The target is a transporter from the Pseudomonas syringae group: MKWYPILGVFTLAIMVGANAADKVEVSNLTVTDTASGKIHYIQGTAHNVSGAPLGFVALTFKLYDSEDNVVGNALAVGQGIGTNENYKFSTGTTLEFSRVELSSIETQ

The starting binder is a 116-residue nanobody: QLQLVESGGGLVQAGGSMRLSCAASGTFILDYVGWHRQAPGKQRELVAKIIFGAPNADDSVKGRFTISRDNTKNTVYLQMNSLKVEDTAVYYCAAFVADPSYGLYWGQGTQVTVSS

Backbone model:
């Protein structure tokens, strides 16, 4: 079973794309595994703070190994997120990693 | 760089069918592919997607639109049946590449016009 260093509930103020960070706040970023350990779920909450409905939100996560090399990306997609609403995301990967970061937010 | 080129749009009568194509450059593994549309005066909206191999259509078009892909041609399709006037829009292809240096990419769009 691989270690995922993200423990508990965290509030993240992530700045990756200039316009997207003022529209969506991501919090409670956690990683959970299936019983087999073959699939890793990156989970959290995306809060629409843009002041308008968002029809599409794409969250990109970078995955790092224990030496901080980027080993891949993961994507979570949300639809129809009303003003001030939360989207609880869960995206799976079979890639092995030690650390995950939110790297970009794109909205429509 | 990934380039996406849509084709297959045009004029069609309500009740008709149309298939859109999106040709992706290169041999990238596309973990997300999707069709989005933008009607005049409206926000762009997701229509259908394939994410990690699982196709899904938005509730507004479920049962009428089907997304598919042909990896041998590096092409994504949107089959649109039972077309309605409210389906009139510019349709955009989107794709995501998981490789470390990539992200979400968009095509330039193809116009679909449904006449009553």
């Amino acid at each position: 079973m691989k270690w995922y260093p993200i423990l508990g509930v965290f509030t993240l103020a992530i700045m990756v794309g200039a316009n997207a960070a003022d529209k969506v706040e991501v919090s409670n970023l956690t990683v959970t595994d299936t019983a087999s350990g073959k699939i890793h779920y990156i989970q959290g909450t995306a809060h629409n703070v843009s002041g308008a409905p968002l029809g599409f939100v794409a969250l990109t996560f970078k995955l790092y190994d224990s030496e901080d090399n980027v080993v891949g990306n993961a994507l979570a997609v949300g639809q129809g997120i009303g003003t001030n609403e939360n989207y609880k995301f869960s995206t799976g990967t079979t890639l092995e990693f030690s650390r995950v970061e939110l790297s970009s937010i794109e909205t429509q | 760089q990934l380039q996406l080129v849509e084709s297959g749009g045009g004029l069609v009568q309500a009740g008709g069918s149309m298939r859109l194509s999106c040709a992706a450059s290169g041999t990238f593994i596309l973990d997300y592919v999707g069709w989005h549309r933008q009607a005049p005066g409206k926000q762009r909206e997701l229509v259908a997607k394939i994410i990690f191999g699982a196709p899904n259509a938005d509730d507004s078009v479920k049962g009428r639109f089907t997304i598919s892909r042909d990896n041998t041609k590096n092409t994504v399709y949107l089959q649109m049946n039972s077309l309605k006037v409210e389906d009139t829009a510019v349709y955009y292809c989107a794709a995501f590449v998981a490789d470390p240096s990539y992200g979400l990419y968009w095509g330039q769009g193809t116009q679909v016009t449904v006449s009553s």

The site lies mainly on target strands, where Leu75 and Val77 offer hydrophobic surface alongside Thr60, Asn73 and Ala74. Target loops contribute Phe56, Gln79 and Gln108. Initially, binder Tyr32 and Phe96 rest on the strands, while His36, Leu104 and Trp106 gather around target Phe56. Numbering is sequential along each chain, not by an antibody scheme. All structures, gains and losses described here are computed rather than measured.

## Round 1

Changing binder phenylalanine 52 to tyrosine, phenylalanine 96 to tryptophan and tyrosine 102 to proline is predicted to strengthen binding. In CDR2, Tyr52 replaces a marginal contact with a hydrogen bond to the backbone of target Leu75. In CDR3, Trp96 keeps the packing on target Thr60, Asn73, Ala74 and Leu75 and adds a hydrogen bond to Thr60. Pro102 meets target Asn73, where tyrosine had no stable partner, although binder Asp99 and Pro100 lose their contacts.

Aromatic rings bearing hydrogen-bond donors plausibly suit this partly polar surface, but no edit is isolated. This variant becomes the working design.

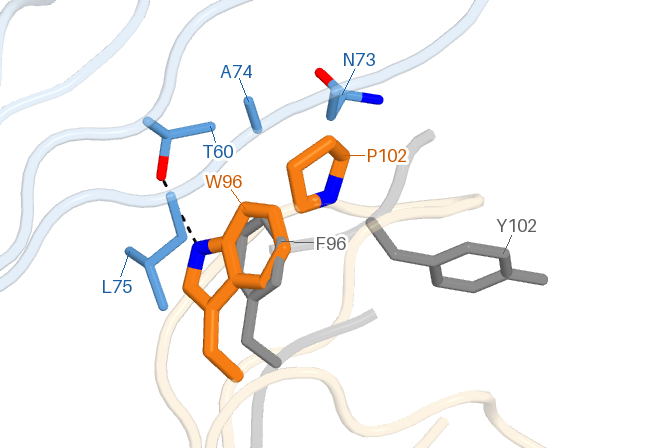
Phenylalanine 96 to tryptophan and tyrosine 102 to proline, old side chains gray and new orange, with target Thr60, Asn73 and Leu75 in blue. Here and below, any dashes link polar atoms that lie close in one sampled model; a bond that most other predictions lack is treated as absent in the text.

## Round 2

With tyrosine 32 to phenylalanine and isoleucine 51 to leucine, interaction is expected to be strongly disfavoured. Tyr32 in CDR1 had covered target Phe56, Leu75 and Val77, and Ile51 in CDR2 also touched Val77. Although both edits are conservative, the variant cannot be placed reliably, leaving the cause unclear. Neither is kept.

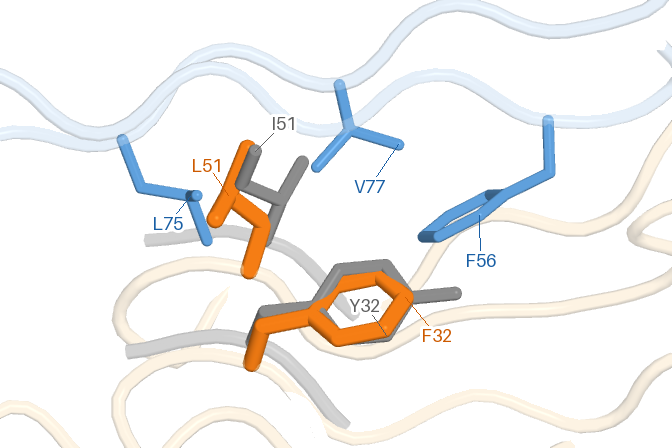
Tyrosine 32 to phenylalanine and isoleucine 51 to leucine, beside target Phe56, Leu75 and Val77.

## Round 3

The computed verdict on proline 102 to threonine and leucine 104 to tyrosine is greatly reduced binding. Pro102 had rested on target Asn73, and Leu104 on Phe56 and Glu106. No dependable complex emerges, perhaps because CDR3 loses proline's rigidity while taking on a bulky ring. The working design stands.

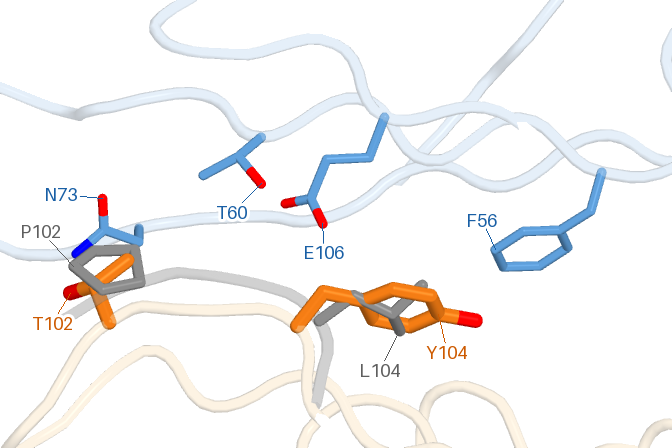
Proline 102 to threonine and leucine 104 to tyrosine, overlaid on the earlier pose near target Phe56, Asn73 and Glu106.

## Round 4

The variant with tyrosine 52 to leucine and tryptophan 96 to serine is predicted to bind far less strongly and is dropped. Its placement is uncertain. Leucine lacks the hydroxyl to bond with the target Leu75 backbone, and serine is probably too small to replace tryptophan's broad packing.

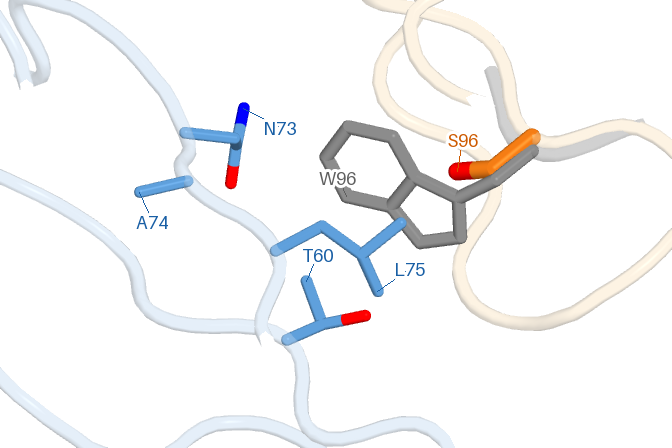
Tryptophan 96 to serine, overlaid on the earlier pose near target Thr60, Asn73 and Leu75.

## Round 5

Under tyrosine 32 to arginine and tyrosine 52 to asparagine, modelled interaction is heavily disfavoured, so both are discarded. No clear binding mode appears. Arginine would bring charge to hydrophobic target Phe56, Leu75 and Val77, while asparagine may fall short of the Leu75 backbone.

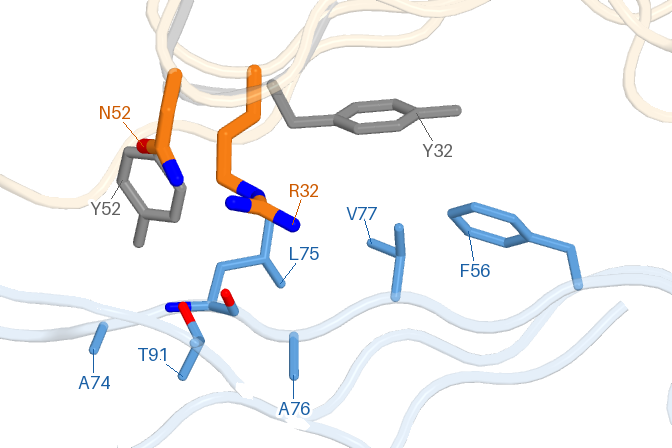
Tyrosine 32 to arginine and tyrosine 52 to asparagine, overlaid on the earlier pose near target Phe56, Leu75 and Val77.

## Round 6

For tryptophan 96 to glutamine and leucine 104 to methionine, the prediction is much weaker binding. Flexible chains replace the ring on the target strands and the branched residue against target Phe56, possibly loosening both patches. The new contacts are unresolved, and neither edit is retained.

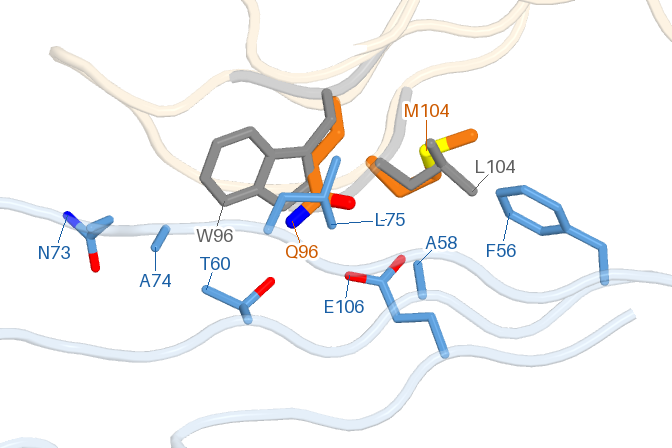
Tryptophan 96 to glutamine and leucine 104 to methionine, overlaid on the earlier pose near target Phe56, Thr60 and Leu75.

## Round 7

Combining tyrosine 52 to glycine, alanine 57 to tyrosine and leucine 104 to phenylalanine is expected to weaken binding. Phe104 adds target Ala58 and Leu75 to leucine's contacts, and position 57, previously free, grazes target Gln79. However, Gly52 loses the bond to Leu75, and binder Lys49 leaves target Val77. The extra packing apparently does not compensate, and the working design stays.

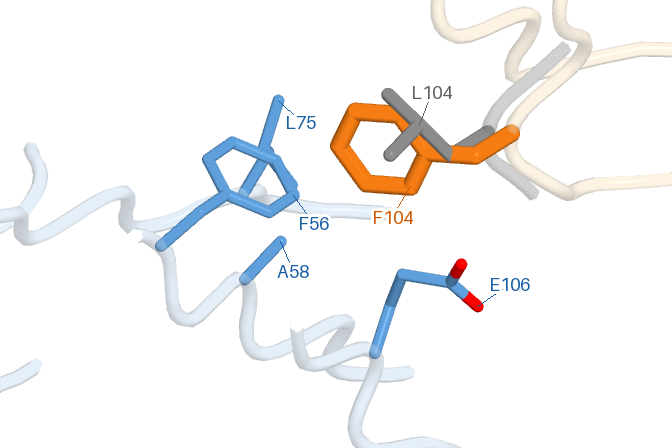
Leucine 104 to phenylalanine, with target Phe56, Ala58, Leu75 and Glu106.

## Round 8

With tyrosine 52 to serine and alanine 98 to valine, interaction is predicted to be sharply disfavoured. Serine may not reach target Leu75, and valine could crowd the spot where the Ala98 backbone bonds to target Asn73. Without a trustworthy structure, both explanations are tentative. The edits are set aside.

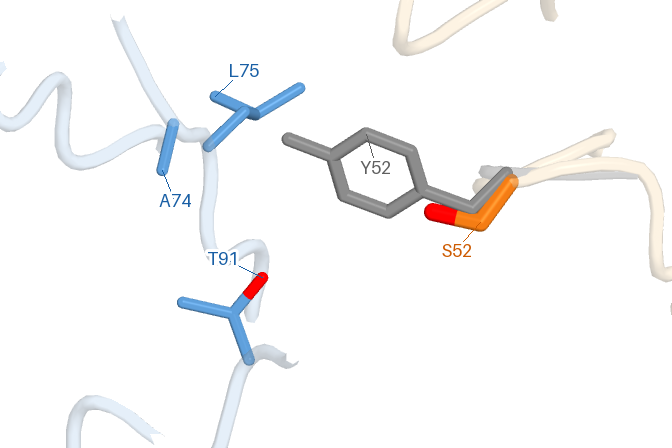
Tyrosine 52 to serine, overlaid on the earlier pose near target Ala74, Leu75 and Thr91.

## Round 9

The modelled verdict on tyrosine 32 to leucine, tyrosine 52 to aspartate and asparagine 56 to glutamine is greatly reduced binding. Binder Asn56 had no lasting contact, but both tyrosines engaged target Leu75, and charged aspartate cannot donate a hydrogen bond as tyrosine can. The variant finds no convincing orientation and is dropped.

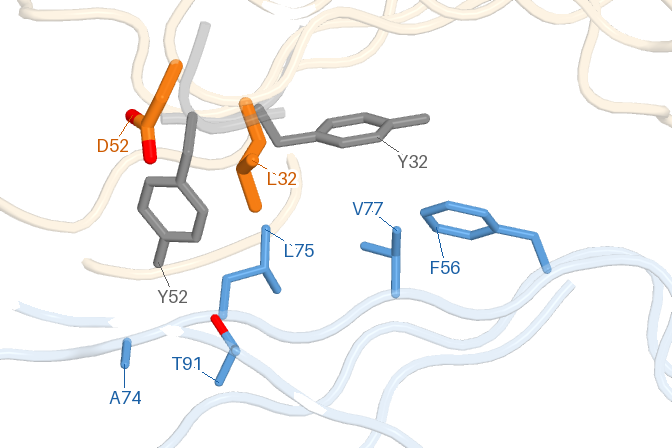
Tyrosine 32 to leucine and tyrosine 52 to aspartate, overlaid on the earlier pose near target Phe56, Leu75 and Val77.

## Round 10

The variant with proline 102 to asparagine and glycine 103 to tyrosine is predicted to bind far more weakly. Pro102 had leaned on target Asn73, and Gly103 skimmed Glu106. Replacing both may reshape CDR3, though the resulting complex is too uncertain to tell. Neither edit carries forward.

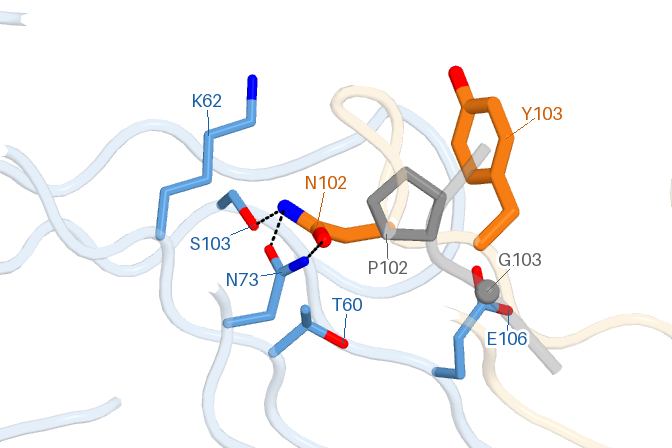
Proline 102 to asparagine and glycine 103 to tyrosine, with target Thr60, Asn73 and Glu106.

## Round 11

Under aspartate 58 to asparagine and glycine 103 to arginine, interaction is expected to be favoured. Before and after, position 58 only brushes target Gln79, and position 103 target Glu106. Binder Pro102 gains packing on target Thr60. A more positive binder may suit acidic Glu106, but no salt bridge is seen. Both edits enter the working design.

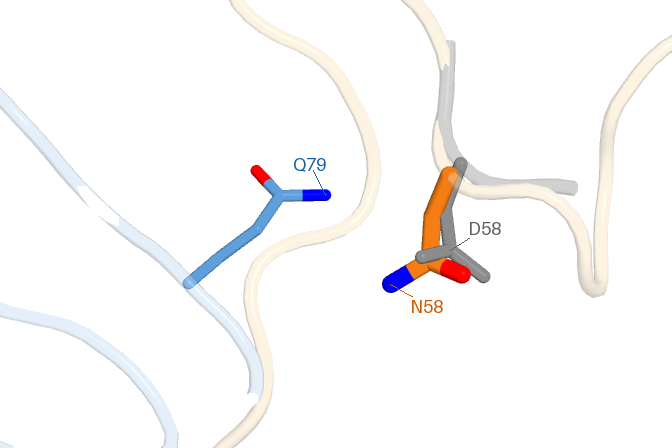
Aspartate 58 to asparagine, beside target Gln79.

## Round 12

The computed result of isoleucine 51 to phenylalanine and leucine 104 to phenylalanine is reduced binding. Phe51 retains isoleucine's contacts with target Leu75 and Val77. Phe104 packs more widely than leucine, reaching target Ala58 and Leu75, but loses a backbone hydrogen bond to Glu106, perhaps because the ring shifts the loop. Both edits are discarded.

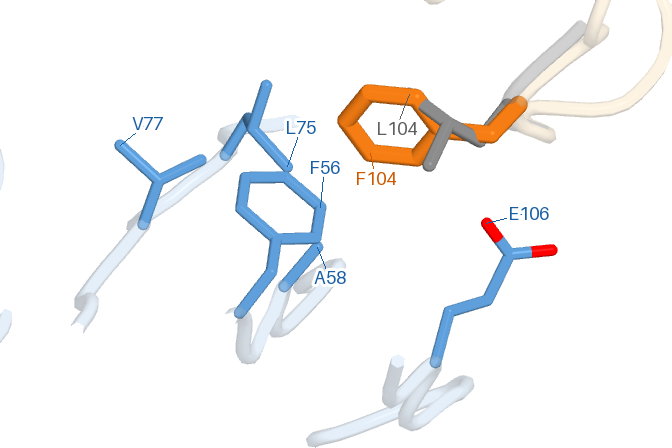
Leucine 104 to phenylalanine, among target Phe56, Ala58, Leu75 and Glu106.

## Round 13

Changing tryptophan 96 to asparagine and alanine 98 to serine is predicted to weaken binding greatly. Both original residues engaged target Asn73, and the variant has no reliable placement. A smaller polar residue at 96 probably leaves target Ala74 and Leu75 poorly covered. The working design is unchanged.

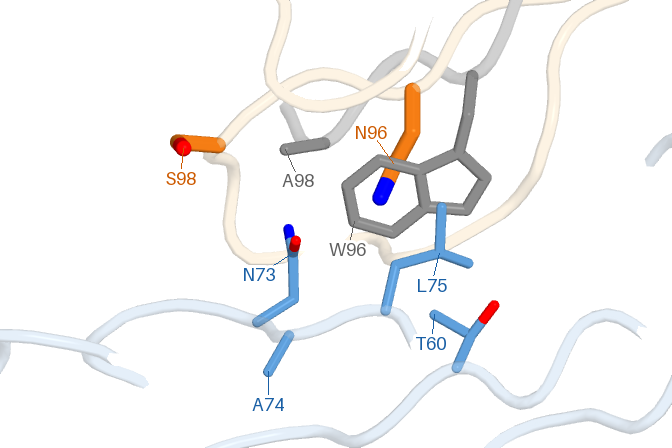
Tryptophan 96 to asparagine and alanine 98 to serine, overlaid on the earlier pose near target Thr60, Asn73 and Leu75.

## Round 14

With tyrosine 32 to phenylalanine and tryptophan 96 to phenylalanine, modelled interaction is strongly disfavoured, and neither is kept. Both positions remain aromatic, yet no credible complex forms. Position 96 loses its donor for target Thr60. The edit at 32 is shared with round 2, hinting that its hydroxyl matters, although its packing contacts do not explain why.

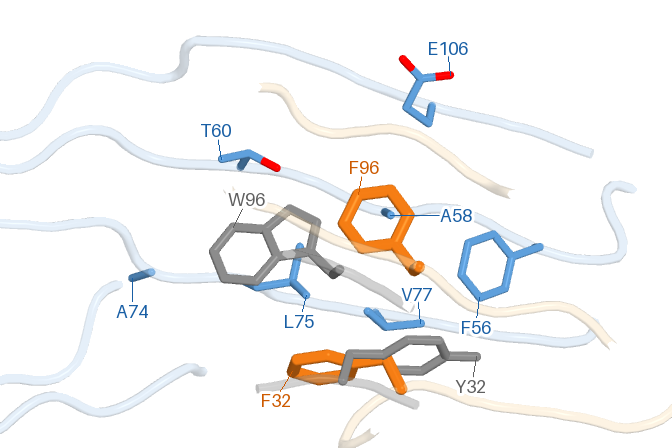
Tyrosine 32 and tryptophan 96 each to phenylalanine, with target Phe56, Thr60, Leu75 and Val77.

## Round 15

The predicted verdict on isoleucine 51 to leucine and proline 100 to tryptophan is improved binding. Leu51 trades packing on target Leu75 and Val77 for light contact with Leu75 and Thr91. Trp100 grazes target Asn73, where proline had no steady partner.

Elsewhere, binder Tyr52 loses its hydrogen bond, while Tyr32 and Lys49 stop packing on target Phe56 and Val77, respectively. In exchange, framework Arg44 and Glu45 meet target Phe56 and Gly55, and binder Leu46 bonds to Gly55 backbone to backbone. The benefit may therefore come from a shift in how the nanobody sits. Both edits are adopted.

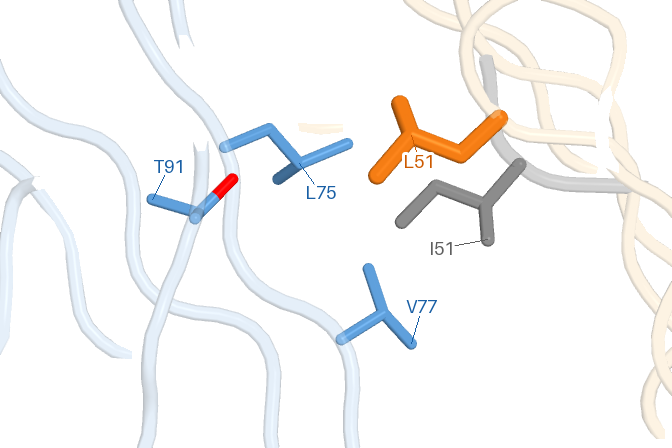
Isoleucine 51 to leucine, with target Leu75, Val77 and Thr91.

## Round 16

The variant with asparagine 58 to aspartate and proline 102 to glycine is expected to bind far less strongly. Position 58 still only brushes target Gln79, while Gly102 turns a faint contact with target Thr60 into a backbone hydrogen bond. Despite some gains elsewhere, binder Gln43, Arg44 and Glu45 release target Pro53, Phe56 and Gly55, respectively. A looser CDR3 or the restored negative charge could be responsible. Neither edit is kept.

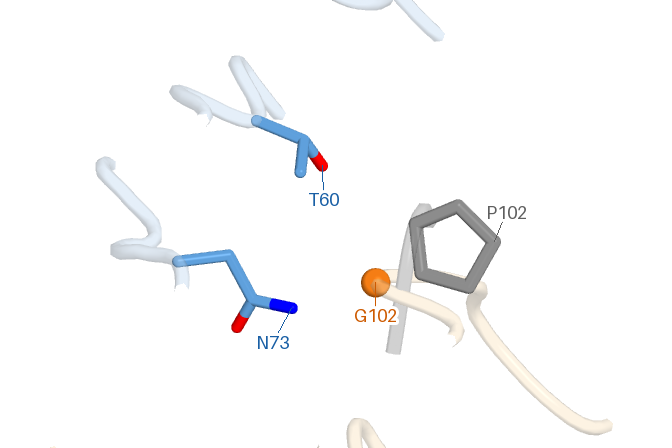
Proline 102 to glycine, beside target Thr60 and Asn73.

## Round 17

Under tyrosine 32 to arginine and arginine 103 to glutamine, computed interaction is heavily disfavoured. The edits would put charge against target Leu75 and Val77 and remove it beside Glu106, where Arg103 had packed. Either could be costly, but the new arrangement is unresolved. The working design stands.

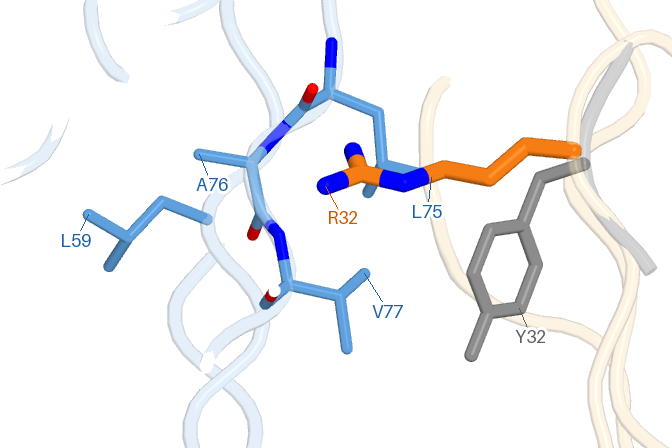
Tyrosine 32 to arginine, overlaid on the earlier pose near target Leu75 and Val77.

## The resulting design

The best design carries the edits of rounds 1, 11 and 15: QLQLVESGGGLVQAGGSMRLSCAASGTFILDYVGWHRQAPGKQRELVAKILYGAPNANDSVKGRFTISRDNTKNTVYLQMNSLKVEDTAVYYCAAWVADWSPRLYWGQGTQVTVSS

It is predicted to bind far better than the start, with moderate confidence in the modelled interface.

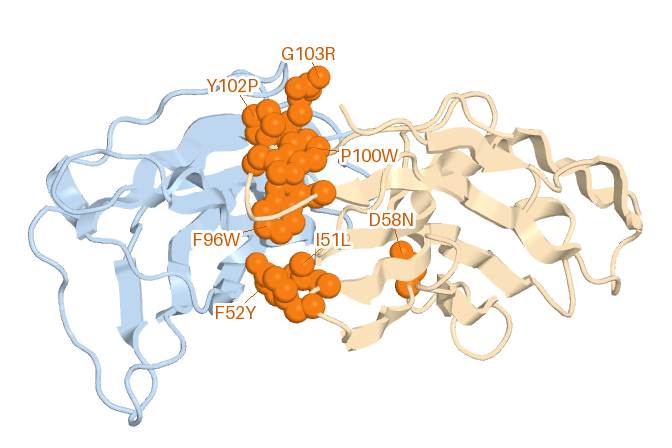
The whole complex, with the target pale blue, the binder pale orange and side chains differing from the start as orange spheres.

On the target strands, the predictions favour tyrosine at binder position 32 over Leu75 and Val77, tryptophan at 96 across Asn73 to Leu75, and a small alanine at 98 whose backbone bonds to Asn73. They also favour rigid proline at 102, with arginine at 103 and leucine at 104 against target Glu106. Framework His36, residues 43 to 46 and Trp106 hold the target loop around Gly55 and Phe56. Binder Leu51, Tyr52, Asn58 and Trp100 accompany improvements but end with little direct contact.

Because edits always came in groups, these preferences are inferences. The predictions argue against replacing Tyr32 or Tyr52, shrinking Trp96, giving up Pro102, or placing an aromatic ring at 104, even where it touches more of the target.